# Shaping a minibinder against an archaeal peptidase domain

A proline sat in a short loop of the target, between a helix bearing an arginine and a strand rich in nonpolar side chains. Its ring offered a binder a small, rigid surface to lie against. The target was a peptidase A2 domain-containing protein from Archaea, and its partner was a 66-residue minibinder. Every complex described here was a computed model, and every binding outcome a prediction rather than a measurement.

Target sequence: MSAESTGIDETYYPPFPWCLVNIHNLPKTKNVIVKGYIDTGSDGTIVTIDIDERLELHRQPIALAETMGIGGKPELRALYAAIFTVKGIEIVTAVDIRDDVEEVLIGRDILHHLILNIDWKKGTTDLKDP

Starting binder: NPNGIKVQADVSKDGRLEALIRTLNEFIKKAKALPLTDPDYKRTADEAIAQAEITRDDYIAQLAAQ

This is the structural model for those sequences.
């Protein structure tokens, strides 16, 4: 019997699907394992400041993206290289590092490579390599 | 920009550093070529470029020390 690697977090209302992710810096010298909260409404993946403090992701800017805040004007932000391992599948992406999020948010940059199943009645989340 | 690219087979440490150096160089080239006039945009790009150049040079030095 293995520990859960996916689920739905009912401490949130509405409940919030999640999966464990292993996040490496691109040289693979540092990593963390955390819950990543699944956000199909986001085109990109967002990490918290404490993830950056652990992994020093800020050292590898690899993209610039123009973003729109809710109700805000456009701004340019740097995005940073990171490696996400989700259910044994490695995906390299460029993440936003934000101080105004409480959780790692897994966006479509990662999710569109996977089959995602959420069964709200059963309370299950499943992620598969197609 | 390698957003959301599945990683294939294991690569050596030197191969990862070489790929990262190439990625940083591509970013530096593209970012320097952007015709930015907004001062906040230009400052953001300049800061990202400077960090990328520092990190790239560090990785080049790591390869040379092998």
């Amino acid at each position: 019997m293995s520990a859960e690697s996916t689920g739905i977090d009912e401490t949130y209302y509405p409940p919030f699907p999640w999966c464990l992710v292993n996040i490496h810096n691109l040289p693979k010298t540092k990593n963390v394992i955390v819950k990543g909260y699944i956000d199909t409404g986001s085109d990109g993946t967002i990490v918290t400041i404490d993830i950056d403090e652990r992994l020093e992701l800020h050292r590898q800017p690899i993209a610039l993206a123009e973003t729109m805040g809710i109700g805000g004007k456009p701004e340019l932000r740097a995005l940073y290289a990171a490696i996400f391992t989700v259910k044994g599948i490695e995906i390299v992406t460029a993440v936003d590092i934000r101080d105004d999020v409480e959780e790692v948010l897994i966006g479509r940059d990662i999710l569109h490579h996977l089959i995602l199943n959420i069964d709200w009645k059963k309370g299950t989340t499943d992620l598969k390599d197609p | 920009n390698p957003n959301g690219i599945k990683v294939q087979a294991d690569v050596s440490k030197d191969g990862r550093l070489e790929a990262l150096i190439r990625t940083l160089n591509e970013f530096i080239k593209k970012a320097k070529a952007l015709p930015l006039t907004d001062p906040d945009y230009k400052r953001t790009a300049d800061e990202a470029i400077a960090q990328a150049e520092i990190t790239r040079d560090d990785y080049i030095a790591q390869l040379a020390a092998q």

The proline was target P61, and in the starting model binder F27, A48 and Q51 gathered around it. Binder Y41, on the second helix, hydrogen-bonded to target E66, while the binder's N-terminal segment paired backbone to backbone with target E90 and V92. Each mutant was made from the best design so far, called the baseline, and compared with it. All swaps were in the binder.

## 1. Positions 45 and 51

Following the swaps of A to E at position 45 and Q to I at position 51, predicted binding was reduced. On the second helix, alanine 45 had only grazed target L64, whereas glutamate lay against it. Isoleucine 51 kept the glutamine's contacts with target R59 and P61. A charge beside a leucine may have been costly, as may the loss of a polar group beside an arginine, but the two effects could not be separated. The starting design remained the baseline.

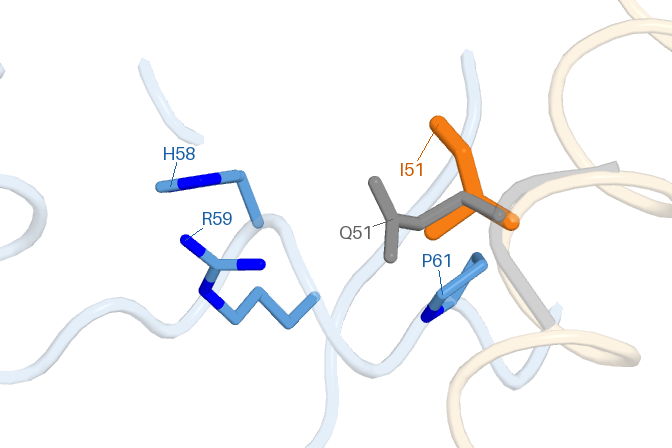
Q to I at position 51, with the old side chain in gray, the new one in orange, and target H58, R59 and P61 in blue. The close-ups each come from a single predicted structure, whose polar contacts are dashed; only those that persist from model to model count as bonds in the text.

## 2. Positions 13 and 38

Introduced together, K to S at position 13 and D to N at position 38 improved the predicted affinity. Neither loop position held a steady target contact before or after, so direct contacts did not explain the gain. The pose shifted, however: binder I5 now paired its backbone with target L64, and binder K6 met target A63, while some contacts faded, including that of binder T23 with target I62. Both swaps were carried forward as the new baseline.

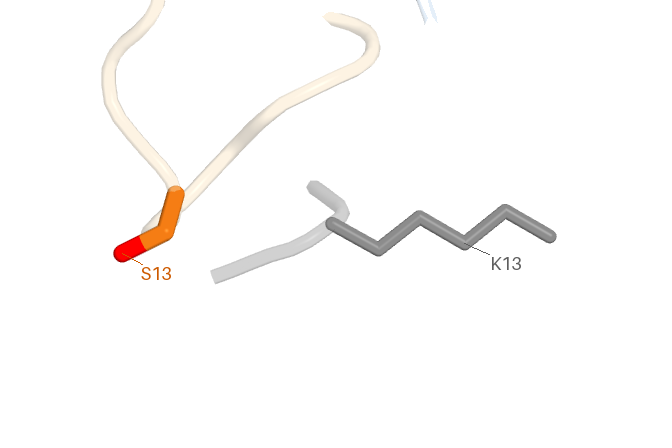
K to S at position 13, with the old binder laid onto the new pose and no target residue near enough to draw.

## 3. Position 13

Once S to L at position 13 was made, the modeled interaction was undermined. Serine had made no steady contact, and leucine only brushed target P27. The pose shifted, and the N-terminal segment left target A63 and L64 for its earlier partners V92, H113 and D129. A bulky, nonpolar residue in this loop may have disfavored the newer arrangement. Serine was kept.

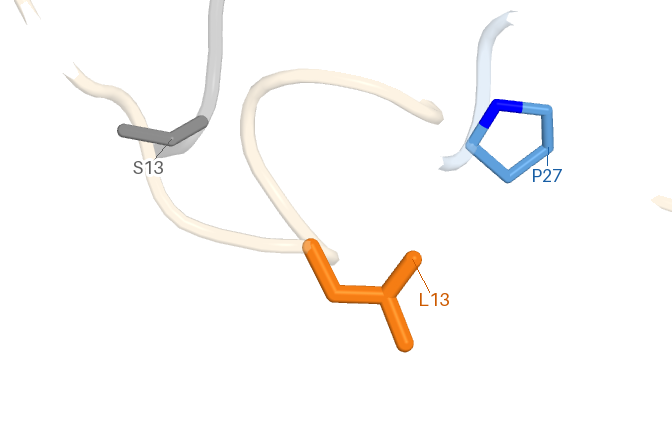
S to L at position 13 near target P27, with the old binder laid onto the new pose.

## 4. Position 1

When N to S at position 1 was modeled, the stability of the complex was essentially unaffected. Asparagine had scarcely reached target E66, whereas serine formed a hydrogen bond to it. Such a bond at a mobile chain end probably gained little over bonding to water, and the swap was not retained.

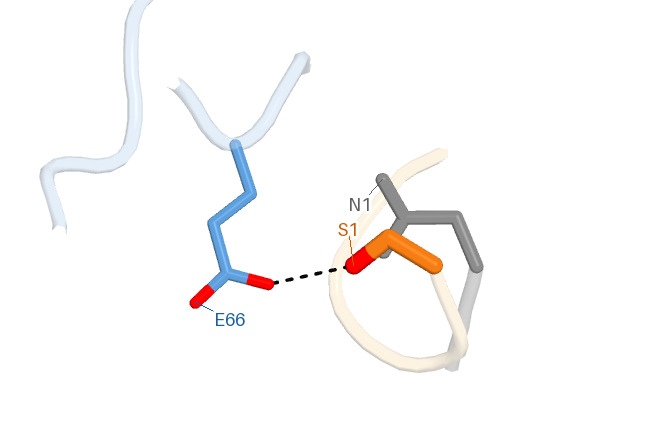
N to S at position 1, beside target E66.

## 5. Position 6

With K to M at position 6 introduced, binding was expected to stay about the same. This strand residue rested against target A63 in both forms. Lysine and methionine each have a long, flexible stem, which suggested that the contact did not need the charge. The baseline kept its lysine.

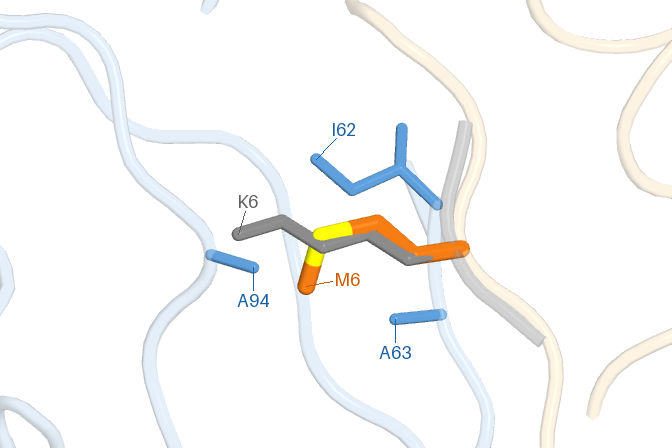
K to M at position 6, with target I62, A63 and A94.

## 6. Position 34

Following L to Q at position 34, computed binding was reduced. Both versions of this loop residue made only glancing contact with target L64. Even so, the pose shifted, and binder I5 and K6 lost their hold on target L64 and A63. The local contact did not explain the result, although leucine may have helped support the binder's own fold. The swap was dropped.

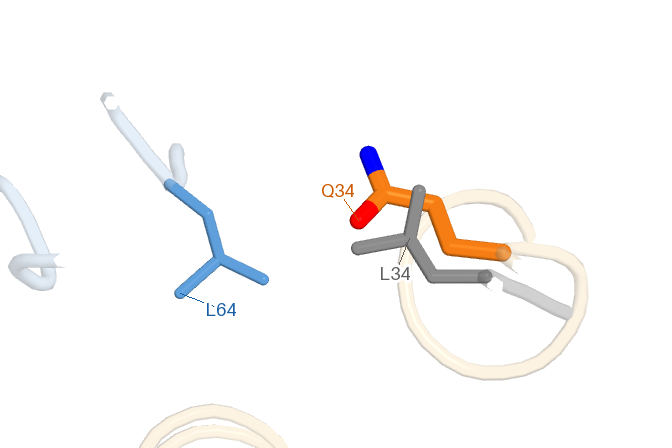
L to Q at position 34, near target L64.

## 7. Position 41

Introduced into the second helix, Y to R at position 41 severely compromised the predicted affinity. Tyrosine had hydrogen-bonded to target E66 and spread its ring across that residue, P74, E75 and L76. In a shifted pose, arginine formed a salt bridge with target E66 but kept only the packing against L76. The charge pair apparently could not replace a broad aromatic surface, and tyrosine stayed.

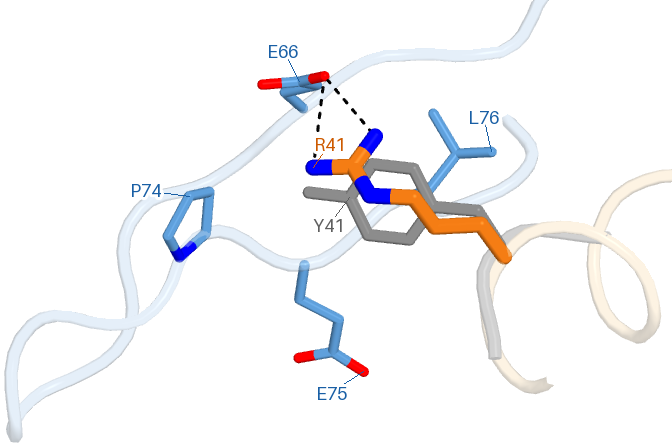
Y to R at position 41, among target E66, P74, E75 and L76.

## 8. Positions 16 and 55

Once R to S at position 16 and T to D at position 55 were made, the predicted interaction remained about as strong as in the baseline. Loop position 16 lost its contact with target P27. On the second helix, position 55 exchanged a hydrogen bond to the backbone of target R59 for a salt bridge with its side chain. The N-terminal pairing also slid along the target strand. Gains and losses may have canceled, and neither swap was kept.

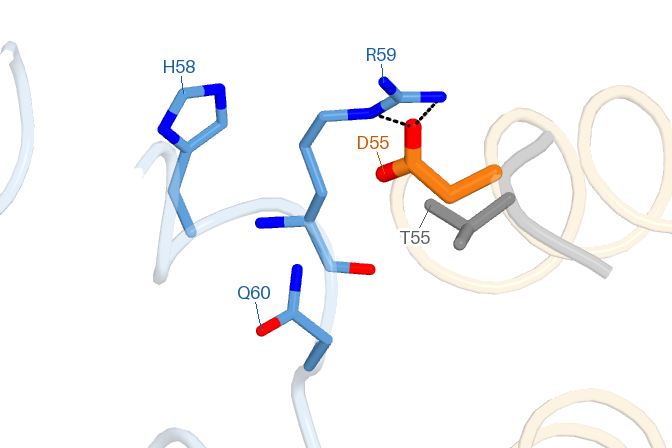
T to D at position 55, with target H58, R59 and Q60.

## 9. Position 52

When A to Y at position 52 was modeled, the complex was greatly destabilized. Alanine, on the second helix, had fitted against target P61. Tyrosine reached target L26, Q60, I62 and A81 and hydrogen-bonded to the backbone of Q60 and P61, but did so in a different pose. The ring probably had no room in the earlier arrangement, so its new contacts signaled displacement. Alanine was retained.

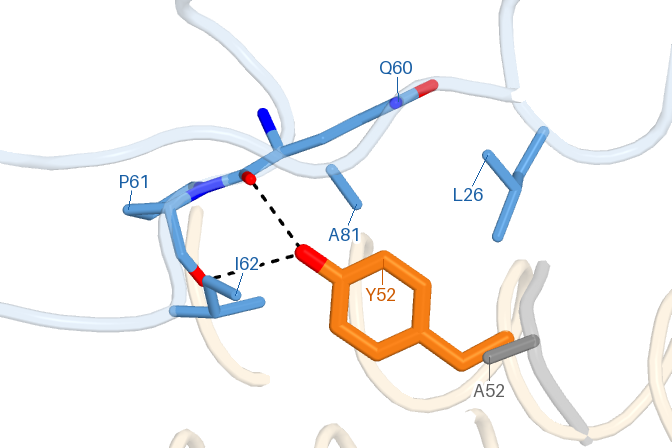
A to Y at position 52 among target L26, Q60, P61, I62 and A81, with the old binder laid onto the new pose.

## 10. Positions 5 and 27

With I to M at position 5 and F to L at position 27 introduced, binding was expected to weaken sharply. Isoleucine had engaged target L64, but methionine found no lasting partner. On the first helix, phenylalanine had covered target P61 through L64, whereas leucine reached only I62. The pose shifted, and binder V7 lost its pairing with target I62. Either swap could have loosened the grip on this strand, and both were discarded.

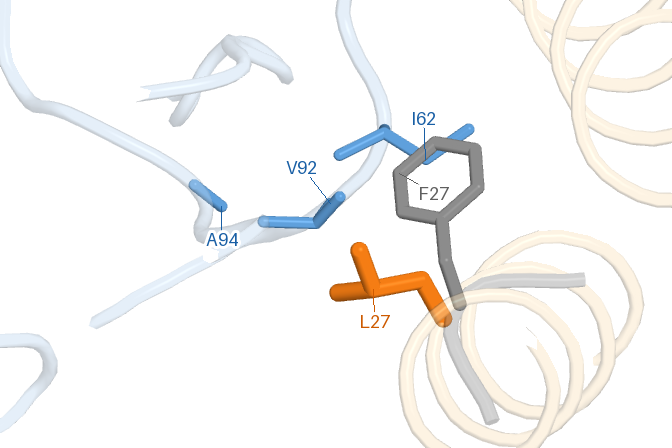
F to L at position 27 near target I62, V92 and A94, with the old binder laid onto the new pose.

## 11. Positions 23 and 51

Following T to W at position 23 and Q to G at position 51, predicted binding was greatly reduced. Threonine, on the first helix, had skimmed target Q60 and I62, while tryptophan pressed against L26, I62 and V92 in a shifted pose. Glycine gave up the glutamine's contacts with target H58 and R59. The large ring may have crowded the interface, or glycine may have weakened both the second helix and its grip. Neither swap was carried forward.

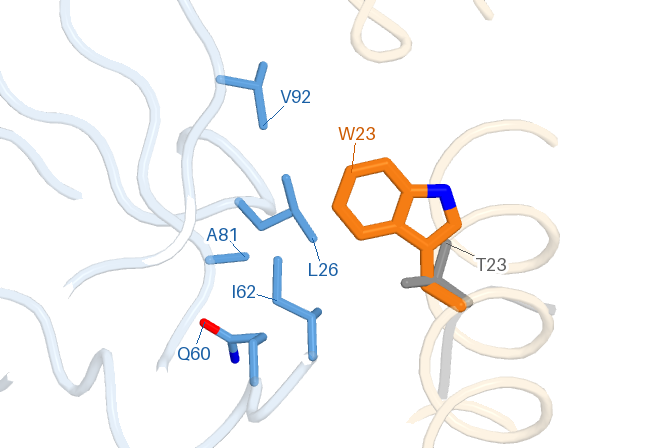
T to W at position 23, with target L26, Q60, I62, A81 and V92.

## 12. Position 9

Introduced into the loop after the binder's strand, A to G at position 9 compromised the computed affinity. The alanine methyl had touched target L26, and glycine lost that contact. The pose shifted, with binder I5 and K6 leaving target L64 and A63. Lost packing and a more flexible backbone were both plausible causes. The baseline stood.

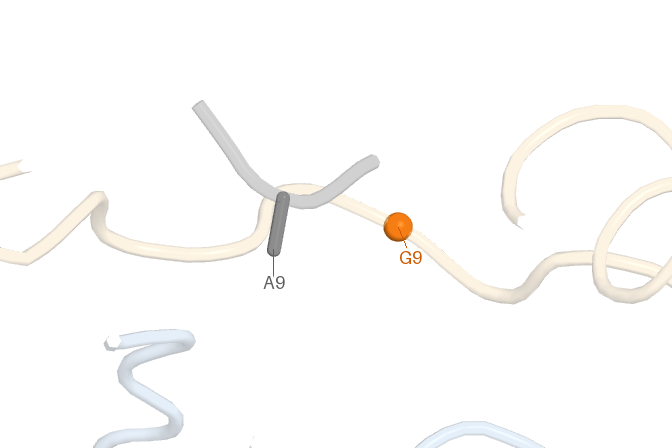
A to G at position 9, with the old binder laid onto the new pose and no target residue near enough to draw.

## 13. Positions 31 and 41

Once A to I at position 31 and Y to F at position 41 were made, the modeled interaction was badly undermined. Isoleucine, on the first helix, leaned on target L64, which alanine had hardly reached. Phenylalanine preserved the ring contacts of tyrosine but lacked the hydroxyl that bonded to target E66. The pose shifted, and binder I5 left target L64. Crowding, the missing bond or both may have been responsible, and the mutant was set aside.

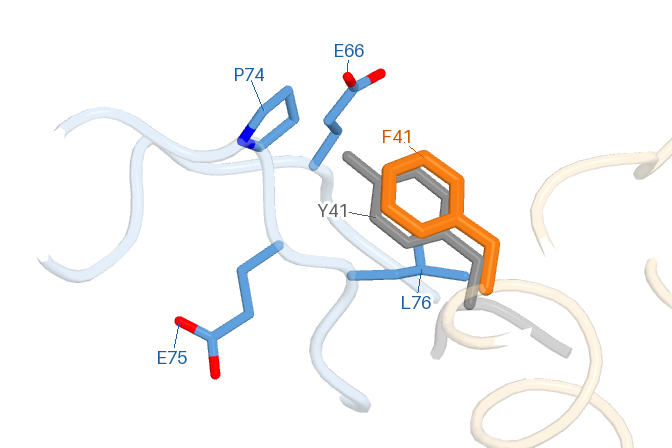
Y to F at position 41, among target E66, P74, E75 and L76.

## 14. Position 5

When I to A at position 5 was modeled, the complex was destabilized. Isoleucine had met target L64 through both packing and backbone pairing, whereas alanine paired with target V92 in a shifted pose. Since either residue could supply backbone hydrogen bonds, the larger side chain probably helped determine which target strand the segment joined. Isoleucine was kept.

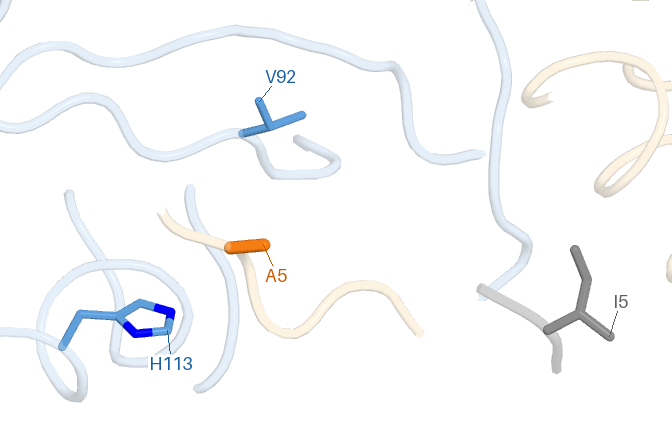
I to A at position 5 near target V92 and H113, with the old binder laid onto the new pose.

## 15. Position 48

With A to D at position 48 introduced, binding was expected to weaken greatly. Alanine, on the second helix, had sat lightly against target P61, L64 and A78. In a different pose, aspartate met target P27 and formed a salt bridge with R59. Burying a carboxylate among nonpolar groups is costly, which probably drove the rearrangement. The baseline was unchanged.

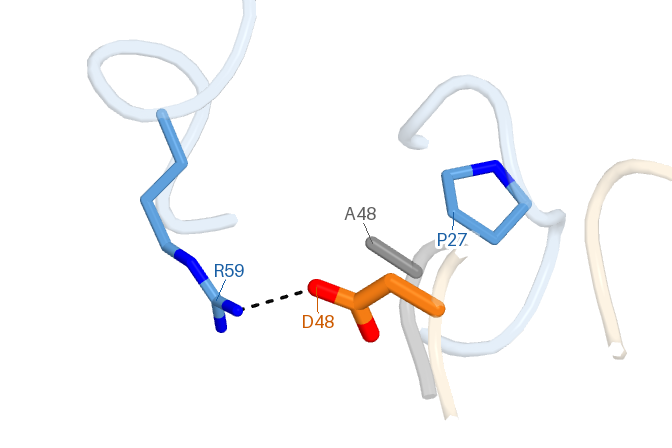
A to D at position 48 near target P27 and R59, with the old binder laid onto the new pose.

## 16. Position 12

Following S to T at position 12, predicted binding was enhanced. Serine had made no steady contact, and threonine only grazed target L26 and V92. The larger change was in strand register: binder V7 replaced I5 as the partner of target L64, and binder Q8 replaced K6 against target A63. The branched threonine may have restricted its loop in a way that favored this alignment. The mutant became the baseline.

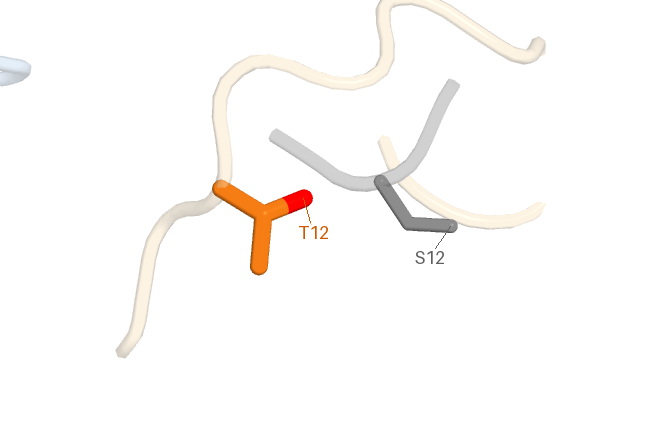
S to T at position 12, with the old binder laid onto the new pose and no target residue near enough to draw.

## 17. Positions 48 and 52

Introduced together, A to S at position 48 and A to V at position 52 severely compromised the predicted affinity. Both alanines had faced target P61 from the second helix. The mutant could not be placed reliably on the target, so its contacts were unknown. Added polarity or bulk may have spoiled the close fit over the proline, and neither swap was retained.

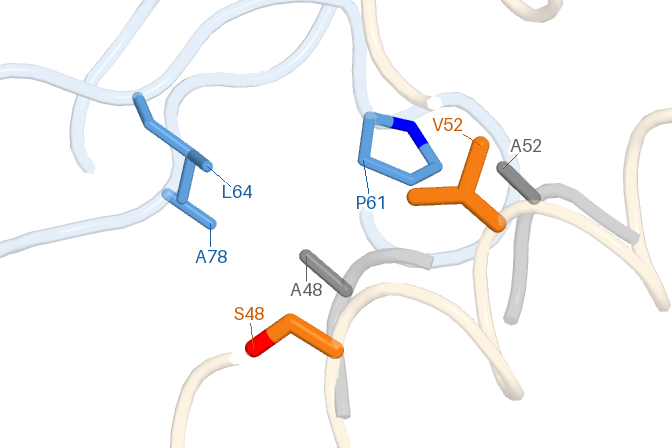
A to S at position 48 and A to V at position 52 near target P61, L64 and A78, with the mutant laid onto the earlier design's pose.

## The final design and the target's preferences

The best design was mutant 16, which carried S to T at position 12, K to S at position 13 and D to N at position 38. It was predicted to bind far better than the starting design, with a confidently modeled interface.

Final binder: NPNGIKVQADVTSDGRLEALIRTLNEFIKKAKALPLTNPDYKRTADEAIAQAEITRDDYIAQLAAQ

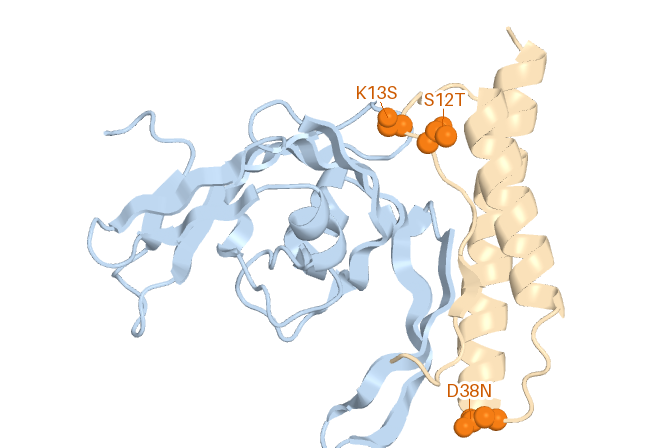
The final complex, with the target in pale blue, the binder in pale orange and the side chains that differ from the start as orange spheres.

The predictions favored a binder whose N-terminal segment ran along the target strand, with binder I5, V7 and A9 pairing with the backbone of target E66, L64 and I62, respectively. Isoleucine was preferred to alanine at position 5, and alanine to glycine at position 9. Small polar residues suited the following loop, with threonine at 12 and serine at 13. In the final model, that serine hydrogen-bonded to target K28 and E90.

On the helices, the favored design laid aromatic F27 across target P61 through L64, and set Y41 against target E75 and L76 with its hydroxyl bonded to E66. Neither binder F27 nor that hydroxyl was tested alone. Binder L20 covered target L26 and P27, while the polar binder residues Q51, T55, D58 and Y59 met the target stretch from H58 to Q60.

The predictions argued against trading the ring at binder position 41 for a charge, placing an acid at 48 or adding bulk at 52, even when new salt bridges or hydrogen bonds appeared. At the two helix positions facing the target's proline, 48 and 52, they favored the small, nonpolar alanine.